Shaping a minibinder for D-amino-acid oxidase

How do you grip a surface that is both greasy and charged? This site on a gammaproteobacterial D-amino-acid oxidase sets valine, leucine and tyrosine side chains among arginines and polar loops. A binder must cover the nonpolar parts without cutting polar groups off from water or a partner. All structures and outcomes here are computed, with none measured experimentally.

Target sequence: MKNAAVVGAGVMGCLLALRLQKEGWQVTLFEAETSFNNCSFAAAGLLAPLSELDKAEQVIFSLGMESVDTLWKLILNQLTDPIYFRQEGSLVVHHPQDKAEWQQFSTRIVNKLSDSCYQLLTQDTLSQLEPELNQFKVGYYFPKEAQLDNQALLLALKKHLCQQGVIWREQTFVAHLHSGQVATAKESYVFDFVFDCRGIGAKSTFANLRGLRGELIWLHAPEVRLQRPIRFLHPRYNIYIVPRPNSYYLVGASELETEDPSPISVRTTLELLTAVYYVHRGFAEARIIKTVTHSRPTLVHHQPRIKYAKQLIAVNGLYRHGFLIAPALVEEIIRGLKSNQKDICYPELWEAYS

Starting binder: NEERIRAARRGIRRFQRFLRELERETGDDANSRFIRNLVRNAISMIRQYLAAFQRGEGSEAQYDFLQDDRIDDLIAALRESLAMLKEQDRQ

Structure prediction before any mutation:
């Protein structure tokens, strides 16, 4: 039996550990923190490969569609705990006085997607889809888009992996890693293969890796009944609203060129709250349950990268697309692992370790 | 640290002045009340920054928000938001 190290317990590391276990590997997972204090746990769980194509690269769309169409459902079926997952589409609306942002979005969507992937809604059809959004006169509906409870998912993955015999080493900072070897402060470990999923912690491995700060708010809003994720376009107040069970809503997100880990700023708080109130006036009496900040590991062009060596594969740069693309990236990594990089589908993501 | 405390105090005064302006300029409609409440929340958050700075705590990001141009931009954005909300109601 071959043994593998997976370094990092974000969505990428957890899913890779799951897939390696299925391939018959003995897996040891290393995580520097306790309790999911990472970017994946802080995320919104939005699976939007179509509406994200307005600004994202084509490879993100391809990985995202594979993940949403097939792979997430297969992953979720392996878990004994039920995970909130809804594929009931998403809706994009805009402020009526800001037609420039709407026109740019429309142009990019129409140019990049077949018309079977979206529906342009009138006020009447929009109101039938989301009865409490009757103030909006137009919107784009993306029926294949989905969401999942990312926090419940990560907890369930850890439970499952541990039950299946994965050795989970928490509070274990990996200072150095290279082909077949993982070094902590206390000792060095030898493995048949090492997978580096450290996110922002791998700056020494990935040139130009940087953290982009994201800020978001959890609201409890019993006066609001939205059925699906809503994206509101505005040059200043651009947000998403992700409904969760029991009238909870996740509202986000800022994107800031800083790795500052401090709590949400006053500016972002006011901007997110103004935008969410504009979308639905029932948010006026919502309770702020918590606020979240996190640092998104980001590479050039917002694309992930896979680096490889004899006994080492490193993956990083999932940006804000981690839950969207991680399942497909895991399958790509396994294809490369089993074929010595000959049977890969996304060669533009791969580069040899220097 | 004294500069952070001064910046927080200035920010509180700036938003308090803005709130008084809104109270004179706006009525008792829901949109006006919502914006005034957002301004009150901003004041409360900056008071929390002030308390943290007085304890020798707080972050560079909290201080950076309190710069005059950042506060000016946010006040302008809140006025734009109120105007947009009122225009939509008239339609």
């Amino acid at each position: 039996m071959k043994n593998a190290a997976v370094v990092g317990a974000g969505v990428m590391g957890c899913l890779l550990a799951l897939r390696l276990q299925k391939e018959g590997w003995q897996v040891t997972l290393f995580e520097a923190e306790t309790s999911f204090n990472n970017c994946s746990f802080a995320a919104a769980g939005l699976l939007a490969p179509l509406s994200e194509l307005d600004k994202a690269e084509q490879v993100i769309f391809s990985l995202g569609m594979e993940s949403v169409d097939t792979l997430w459902k297969l992953i979720l079926n392996q878990l004994t705990d039920p995970i909130y997952f809804r594929q009931e589409g998403s809706l994009v609306v805009h402020h009526p006085q800001d037609k420039a942002e709407w026109q740019q979005f429309s142009t990019r969507i129409v140019n990049k997607l077949s018309d079977s992937c979206y529906q342009l809604l009138t006020q009447d059809t929009l109101s039938q889809l989301e009865p409490e959004l009757n103030q909006f006169k137009v919107g784009y509906y993306f029926p294949k888009e989905a969401q999942l409870d990312n926090q419940a998912l990560l907890l369930a993955l850890k439970k499952h992996l541990c039950q299946q015999g994965v050795i989970w080493r928490e509070q274990t900072f990996v200072a150095h890693l290279h082909s077949g070897q993982v070094a902590t402060a206390k000792e060095s470990y030898v493995f048949d293969f090492v997978f580096d999923c450290r996110g922002i912690g791998a700056k020494s491995t990935f040139a130009n890796l940087r953290g982009l700060r994201g800020e978001l708010i959890w609201l409890h809003a019993p006066e609001v009944r939205l059925q699906r994720p809503i994206r509101f376009l505005h040059p200043r107040y651009n947000i998403y609203i992700v409904p969760r069970p029991n009238s909870y809503y996740l509202v986000g997100a800022s994107e800031l060129e800083t790795e500052d880990p401090s709590p949400i700023s006053v500016r972002t708080t006011l901007e997110l709250l103004t935008a969410v109130y504009y979308v639905h006036r029932g948010f006026a009496e919502a309770r702020i349950i918590k606020t979240v900040t996190h640092s998104r590991p980001t590479l050039v062009h917002h694309q992930p990268r896979i680096k490889y060596a004899k006994q080492l594969i490193a993956v990083n740069g999932l940006y804000r697309h981690g839950f969207l693309i991680a399942p497909a990236l895991v399958e790509e990594i396994i294809r490369g692992l089993k074929s010595n990089q000959k049977d890969i589908c996304y060669p533009e993501l791969w580069e040899a370790y220097s | 640290n004294e500069e952070r405390i001064r910046a927080a105090r200035r920010g509180i005064r700036r938003f308090q002045r803005f709130l008084r302006e809104l109270e004179r300029e706006t009525g008792d409609d829901a949109n006006s009340r919502f914006i005034r409440n957002l301004v009150r929340n901003a004041i409360s958050m900056i008071r929390q920054y002030l308390a943290a700075f007085q304890r020798g705590e707080g972050s560079e990001a909290q201080y950076d928000f309190l710069q005059d141009d950042r506060i000016d931009d946010l006040i302008a954005a809140l006025r734009e938001s109120l105007a947009m909300l009122k225009e939509q109601d008239r339609q």

The helical binder has 91 residues, and every residue mentioned with a higher number belongs to the target. Each round is compared with the baseline, the best design so far.

1. What does Ala42Met + Ser81Gln do? Binder Ala42 grazes target Val266 and Leu270, while Ser81 hydrogen-bonds to Tyr237. Result: the variant ranks far lower. It cannot be placed reliably on the target, so crowding by the larger side chains is only a guess.

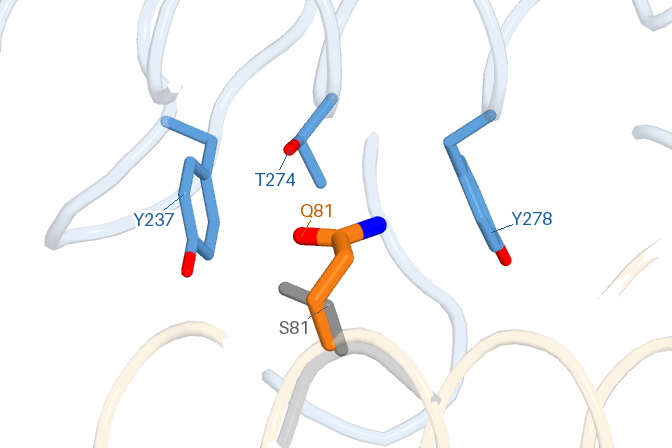
Ser81Gln laid onto the earlier design's pose near Tyr237, Thr274 and Tyr278, with the old side chain gray, the new orange and target residues blue. Throughout, dashed lines are the polar contacts of just the one model drawn; the description keeps to bonds found in a majority of the models.

2. How does Leu85Glu + Glu87Tyr fare? Leu85 rests against target Tyr277 and Tyr278, and Glu87 brushes Gln97. Result: predicted binding is far weaker. No dependable binding arrangement emerges. Putting a charge against aromatic rings may be costly, though either change could be responsible.

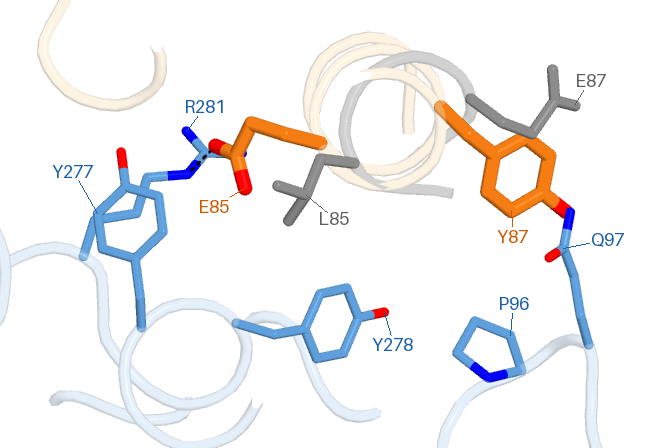
Leu85Glu + Glu87Tyr with target Gln97, Tyr277 and Tyr278.

3. What about Asn31Ser + Leu85Phe? Asn31 hydrogen-bonds to target Tyr277 and Arg281, while Leu85 lies on the tyrosine pair. Result: this ranks far higher and becomes the baseline. Ser31 touches Tyr277 and hydrogen-bonds to it through side chain and backbone. Phe85 covers both tyrosines and Thr274, its backbone bonding to Arg281. The broader ring plausibly suits this aromatic patch, but neither change is tested alone.

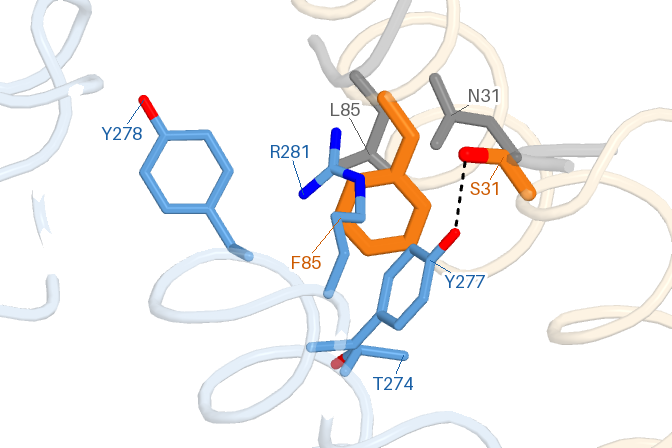
Asn31Ser + Leu85Phe with target Thr274, Tyr277, Tyr278 and Arg281.

4. What follows from Ile35Ser + Leu38Met? Ile35 just reaches target Thr274, and Leu38 sits against Leu270 and Leu273. Result: the pair is predicted to be very damaging. Ser35 has no consistent partner, and Met38 trades Leu273 for Thr274. Losing branched nonpolar side chains may loosen the interface or the binder's own core.

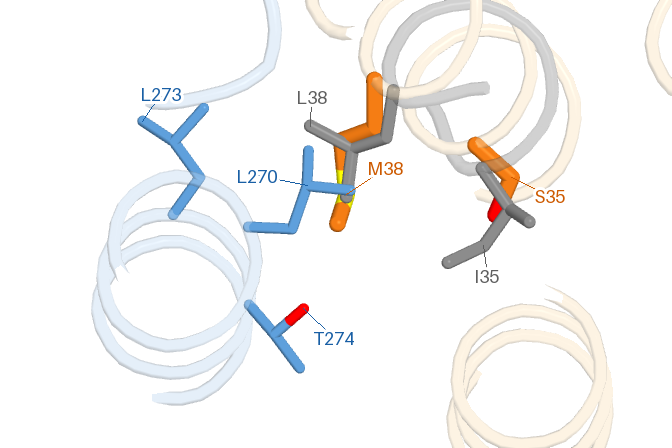
Ile35Ser + Leu38Met with target Leu270, Leu273 and Thr274.

5. Where does Phe34Tyr + Ala77Met land? Phe34 contacts target Leu273, Thr274, Tyr277 and Ala284, while Ala77 has no lasting contact in this baseline. Result: predicted binding is stronger, and both changes carry forward. Tyr34 hydrogen-bonds to the Leu273 backbone, and Met77 reaches Arg236, Glu271 and Thr274. Binder Asp73 also gains salt bridges to Arg236 and Arg267. The added polar contacts and fuller packing could both contribute.

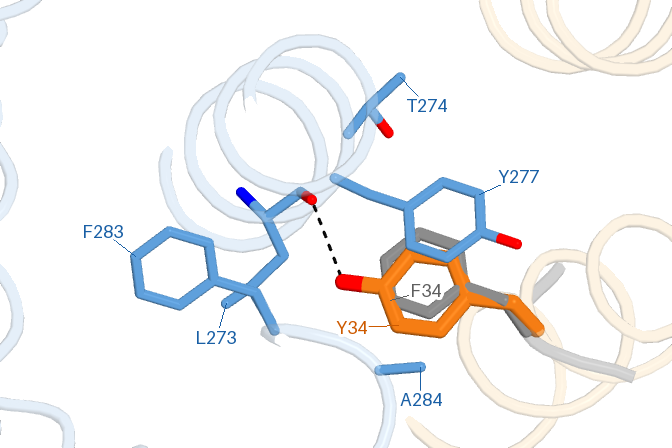
Phe34Tyr with target Leu273, Tyr277 and Ala284.

6. What happens with Tyr34Met + Asp73Glu? Tyr34 bonds to the target backbone at Leu273, and Asp73 pairs with Arg236 and Arg267. Result: the design ranks lower. Met34 keeps Tyr277 and Ala284 but loses Leu273, while Glu73 pairs only with Arg267. Either loss might explain the decline.

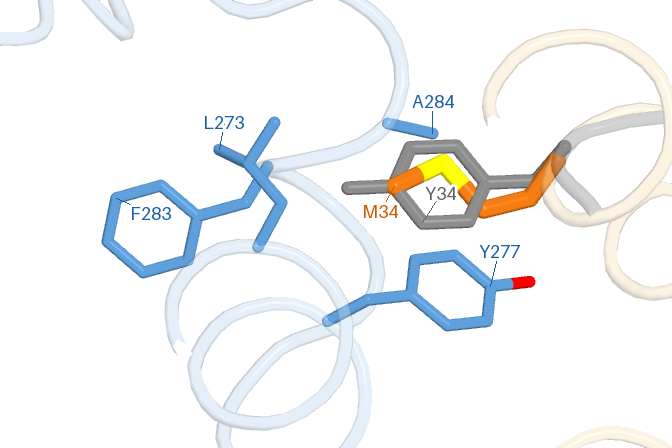
Tyr34Met with target Leu273, Tyr277 and Ala284.

7. How does Tyr34Phe + Ser59Pro compare? Tyr34 engages target Leu273, Tyr277 and Ala284, while Ser59, in a binder loop, hydrogen-bonds to Asp260 and Ser262. Result: predicted binding is about the same, so the baseline stays. Phe34 loses Leu273, and Pro59 leans on Ser262. New hydrogen bonds elsewhere, including one from the Gln62 backbone to Asp260, may compensate.

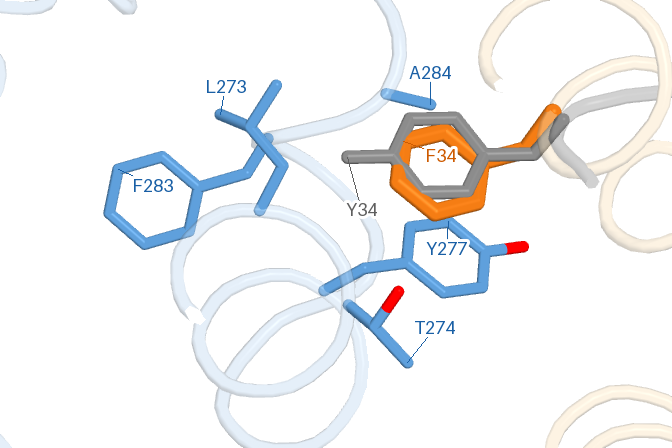
Tyr34Phe with target Leu273, Tyr277 and Ala284.

8. And Tyr34Phe + Met45Leu? Tyr34 holds target Leu273, and Met45, farther along the same binder helix, touches Val266 and Thr269. Result: these changes are predicted to weaken binding greatly. Phe34 again loses Leu273, and Leu45 retains only Val266. Since round 7 tolerates Phe34, suspicion falls on leucine's shorter reach, although Pro59 complicates that comparison.

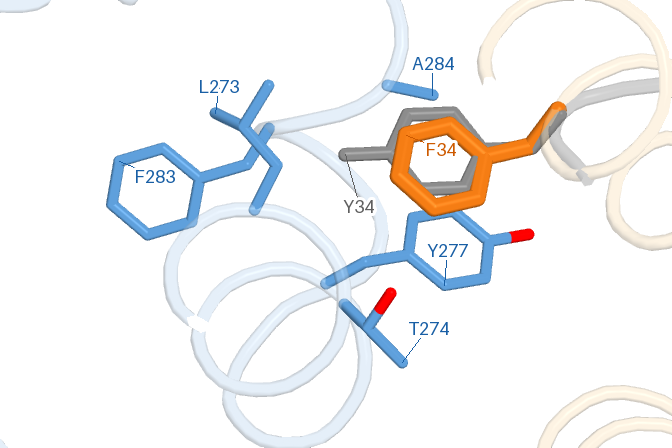
Tyr34Phe beside target Leu273, Thr274 and Tyr277.

9. What comes of Leu74Ile + Ser81Ala? Leu74 lies against target Leu270, and Ser81 now only skims Thr274. Result: the pair is predicted to be tolerated, without displacing the baseline. Ile74 shifts to Arg267, and Ala81 lightly meets Tyr237 and Thr274. The serine hydroxyl appears dispensable here.

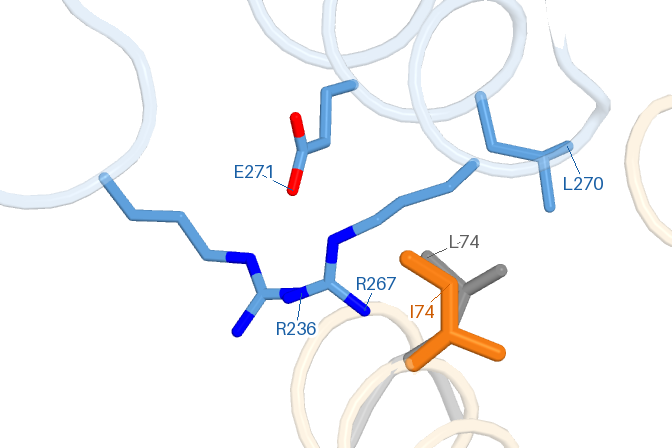
Leu74Ile with target Arg267 and Leu270.

10. What is the effect of Asp73Asn + Gln88Arg? Asp73 bridges target Arg236 and Arg267, while Gln88 touches Tyr278 and hydrogen-bonds to Arg281. Result: the ranking hardly moves, and the baseline holds. Neutral Asn73 loses the salt bridges. Arg88 reaches Gln135 and bonds to the Tyr277 and Tyr278 backbones, but brings positive charge near Arg281. Gains and costs may cancel.

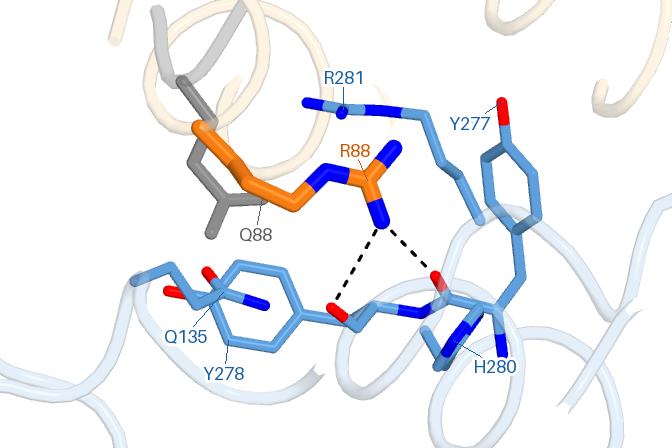
Gln88Arg with target Gln135, Tyr277, Tyr278 and Arg281.

11. How about Ser59Asn + Ala61Asn? Ser59 bonds to target Asp260 and Ser262, while Ala61 touches Asp260 and bonds to it through its own backbone. Result: predicted binding is essentially unchanged, and neither change is kept. Asn59 hydrogen-bonds to Ser262 and Asn61 to Asp260, apparently an even exchange along this polar loop.

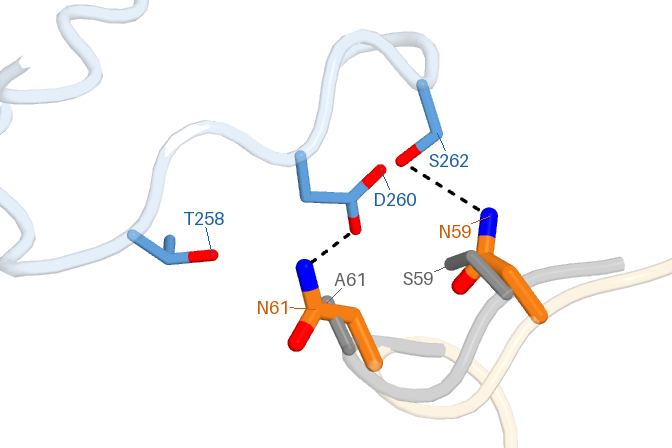
Ser59Asn + Ala61Asn with target Asp260 and Ser262.

12. Where does Asp73Glu + Met84Val rank? Asp73 pairs with target Arg236 and Arg267, and Met84 contacts His95, Gln97 and Tyr278. Result: it ranks about level with the baseline, which remains. Glu73 keeps only Arg267, and Val84 gives up Gln97. Tolerance of Glu73 here suggests that Met34 is the main liability in round 6.

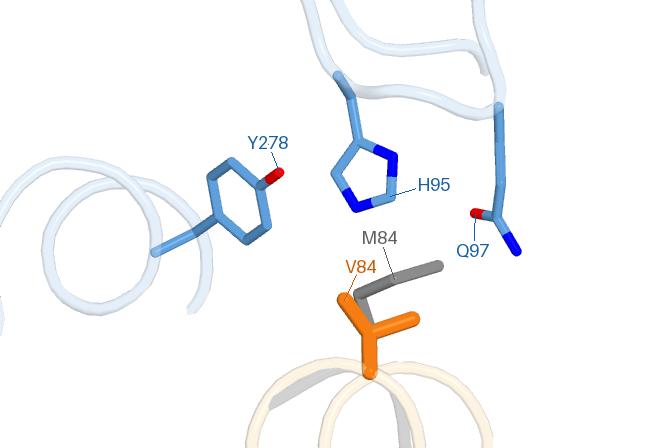
Met84Val with target His95, Gln97 and Tyr278.

13. What does Ala30Phe + Ala42Ile bring? Ala30 grazes target Tyr277, and Ala42 nestles against Leu270. Result: predicted binding is much weaker. The binder's placement is too uncertain to read contacts. As in round 1, position 42 grows, hinting at limited room, but each round includes another change.

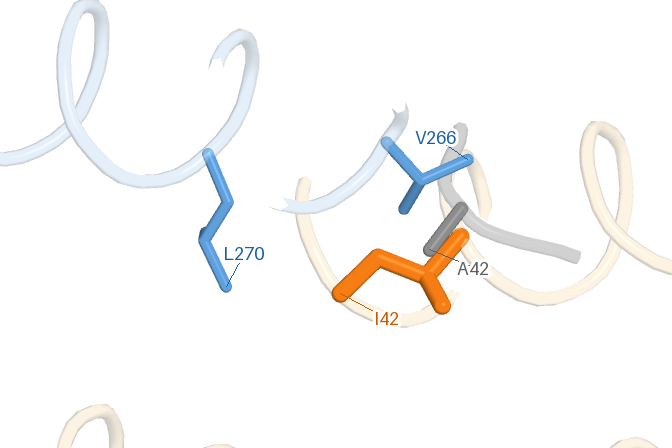
Ala42Ile with target Val266 and Leu270.

14. How does Tyr34Phe + Gln88Met perform? Tyr34 hydrogen-bonds to the target's Leu273 backbone, and Gln88 to Arg281. Result: the combination is predicted to weaken binding. Phe34 preserves the ring's packing and Met88 still touches Tyr278, but those hydrogen bonds disappear. Removing these polar links together probably costs more than packing can repay.

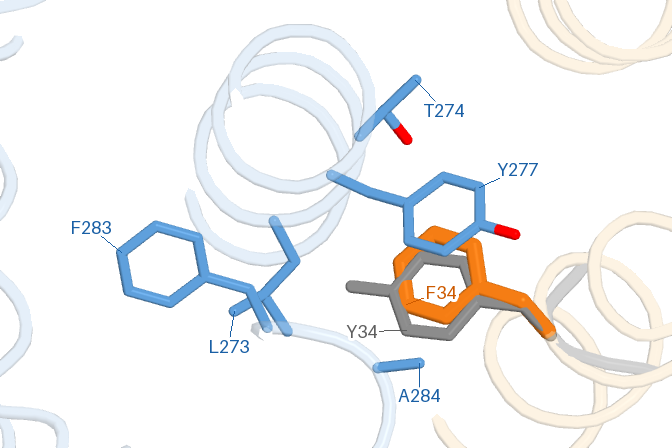
Tyr34Phe near target Leu273, Tyr277 and Ala284.

15. What happens with Ser31Asn + Phe65Glu? Ser31 hydrogen-bonds to target Tyr277, and Phe65 rests on Val266 and Arg267. Result: the variant ranks higher and becomes the baseline. The restored Asn31 bonds to Tyr277 and Arg281, while Glu65 touches Ser265 and hydrogen-bonds to the Val266 backbone. A carboxylate may suit the exposed amide at the start of that target helix, though the two changes cannot be separated.

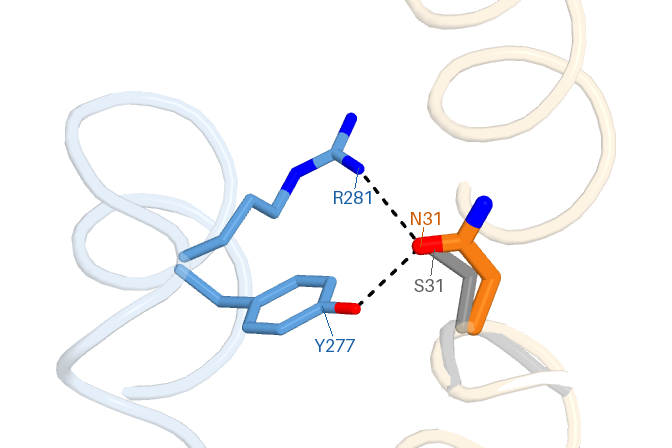
Ser31Asn with target Tyr277 and Arg281.

The round 15 design is the best overall, ranking far above the start with a confidently predicted interface. It carries Phe34Tyr + Phe65Glu + Ala77Met + Leu85Phe.

Final binder: NEERIRAARRGIRRFQRFLRELERETGDDANSRYIRNLVRNAISMIRQYLAAFQRGEGSEAQYDELQDDRIDDLIAMLRESLAMFKEQDRQ

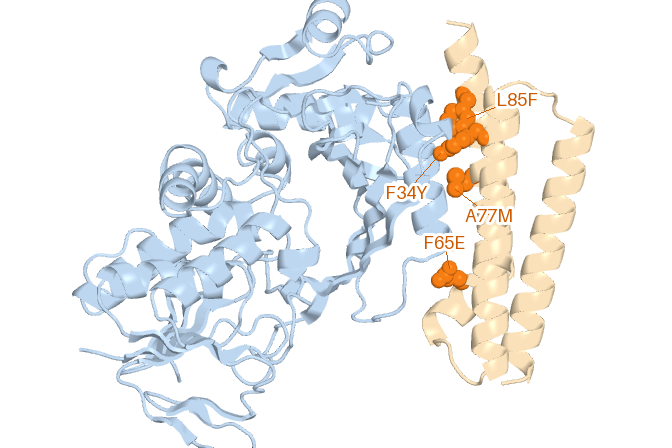
The final complex, with the target pale blue, the binder pale orange and side chains that differ from the start as orange spheres.

For this target, the predictions favor nonpolar coverage of the helical surface from Val266 to Tyr278. Aromatic binder residues Tyr34 and Phe85 meet Tyr277 and its neighbors, Leu38 and a small Ala42 cover Leu270, and the long, flexible Met45 and Met77 extend the packing. Around them, the favored design uses polar partners: Glu65 for the Val266 backbone, Asp73 for Arg236, and Asn31, Gln88 and Asp89 for Arg281.

Binder positions 59, 61, 73, 74 and 84 appear more forgiving. Because changes come in pairs, the cautions are inferences: avoid bulk at 30, 42 or 81, charge at 85, loss of the ring at 34, and disturbing the nonpolar side chains at 35, 38 and 45.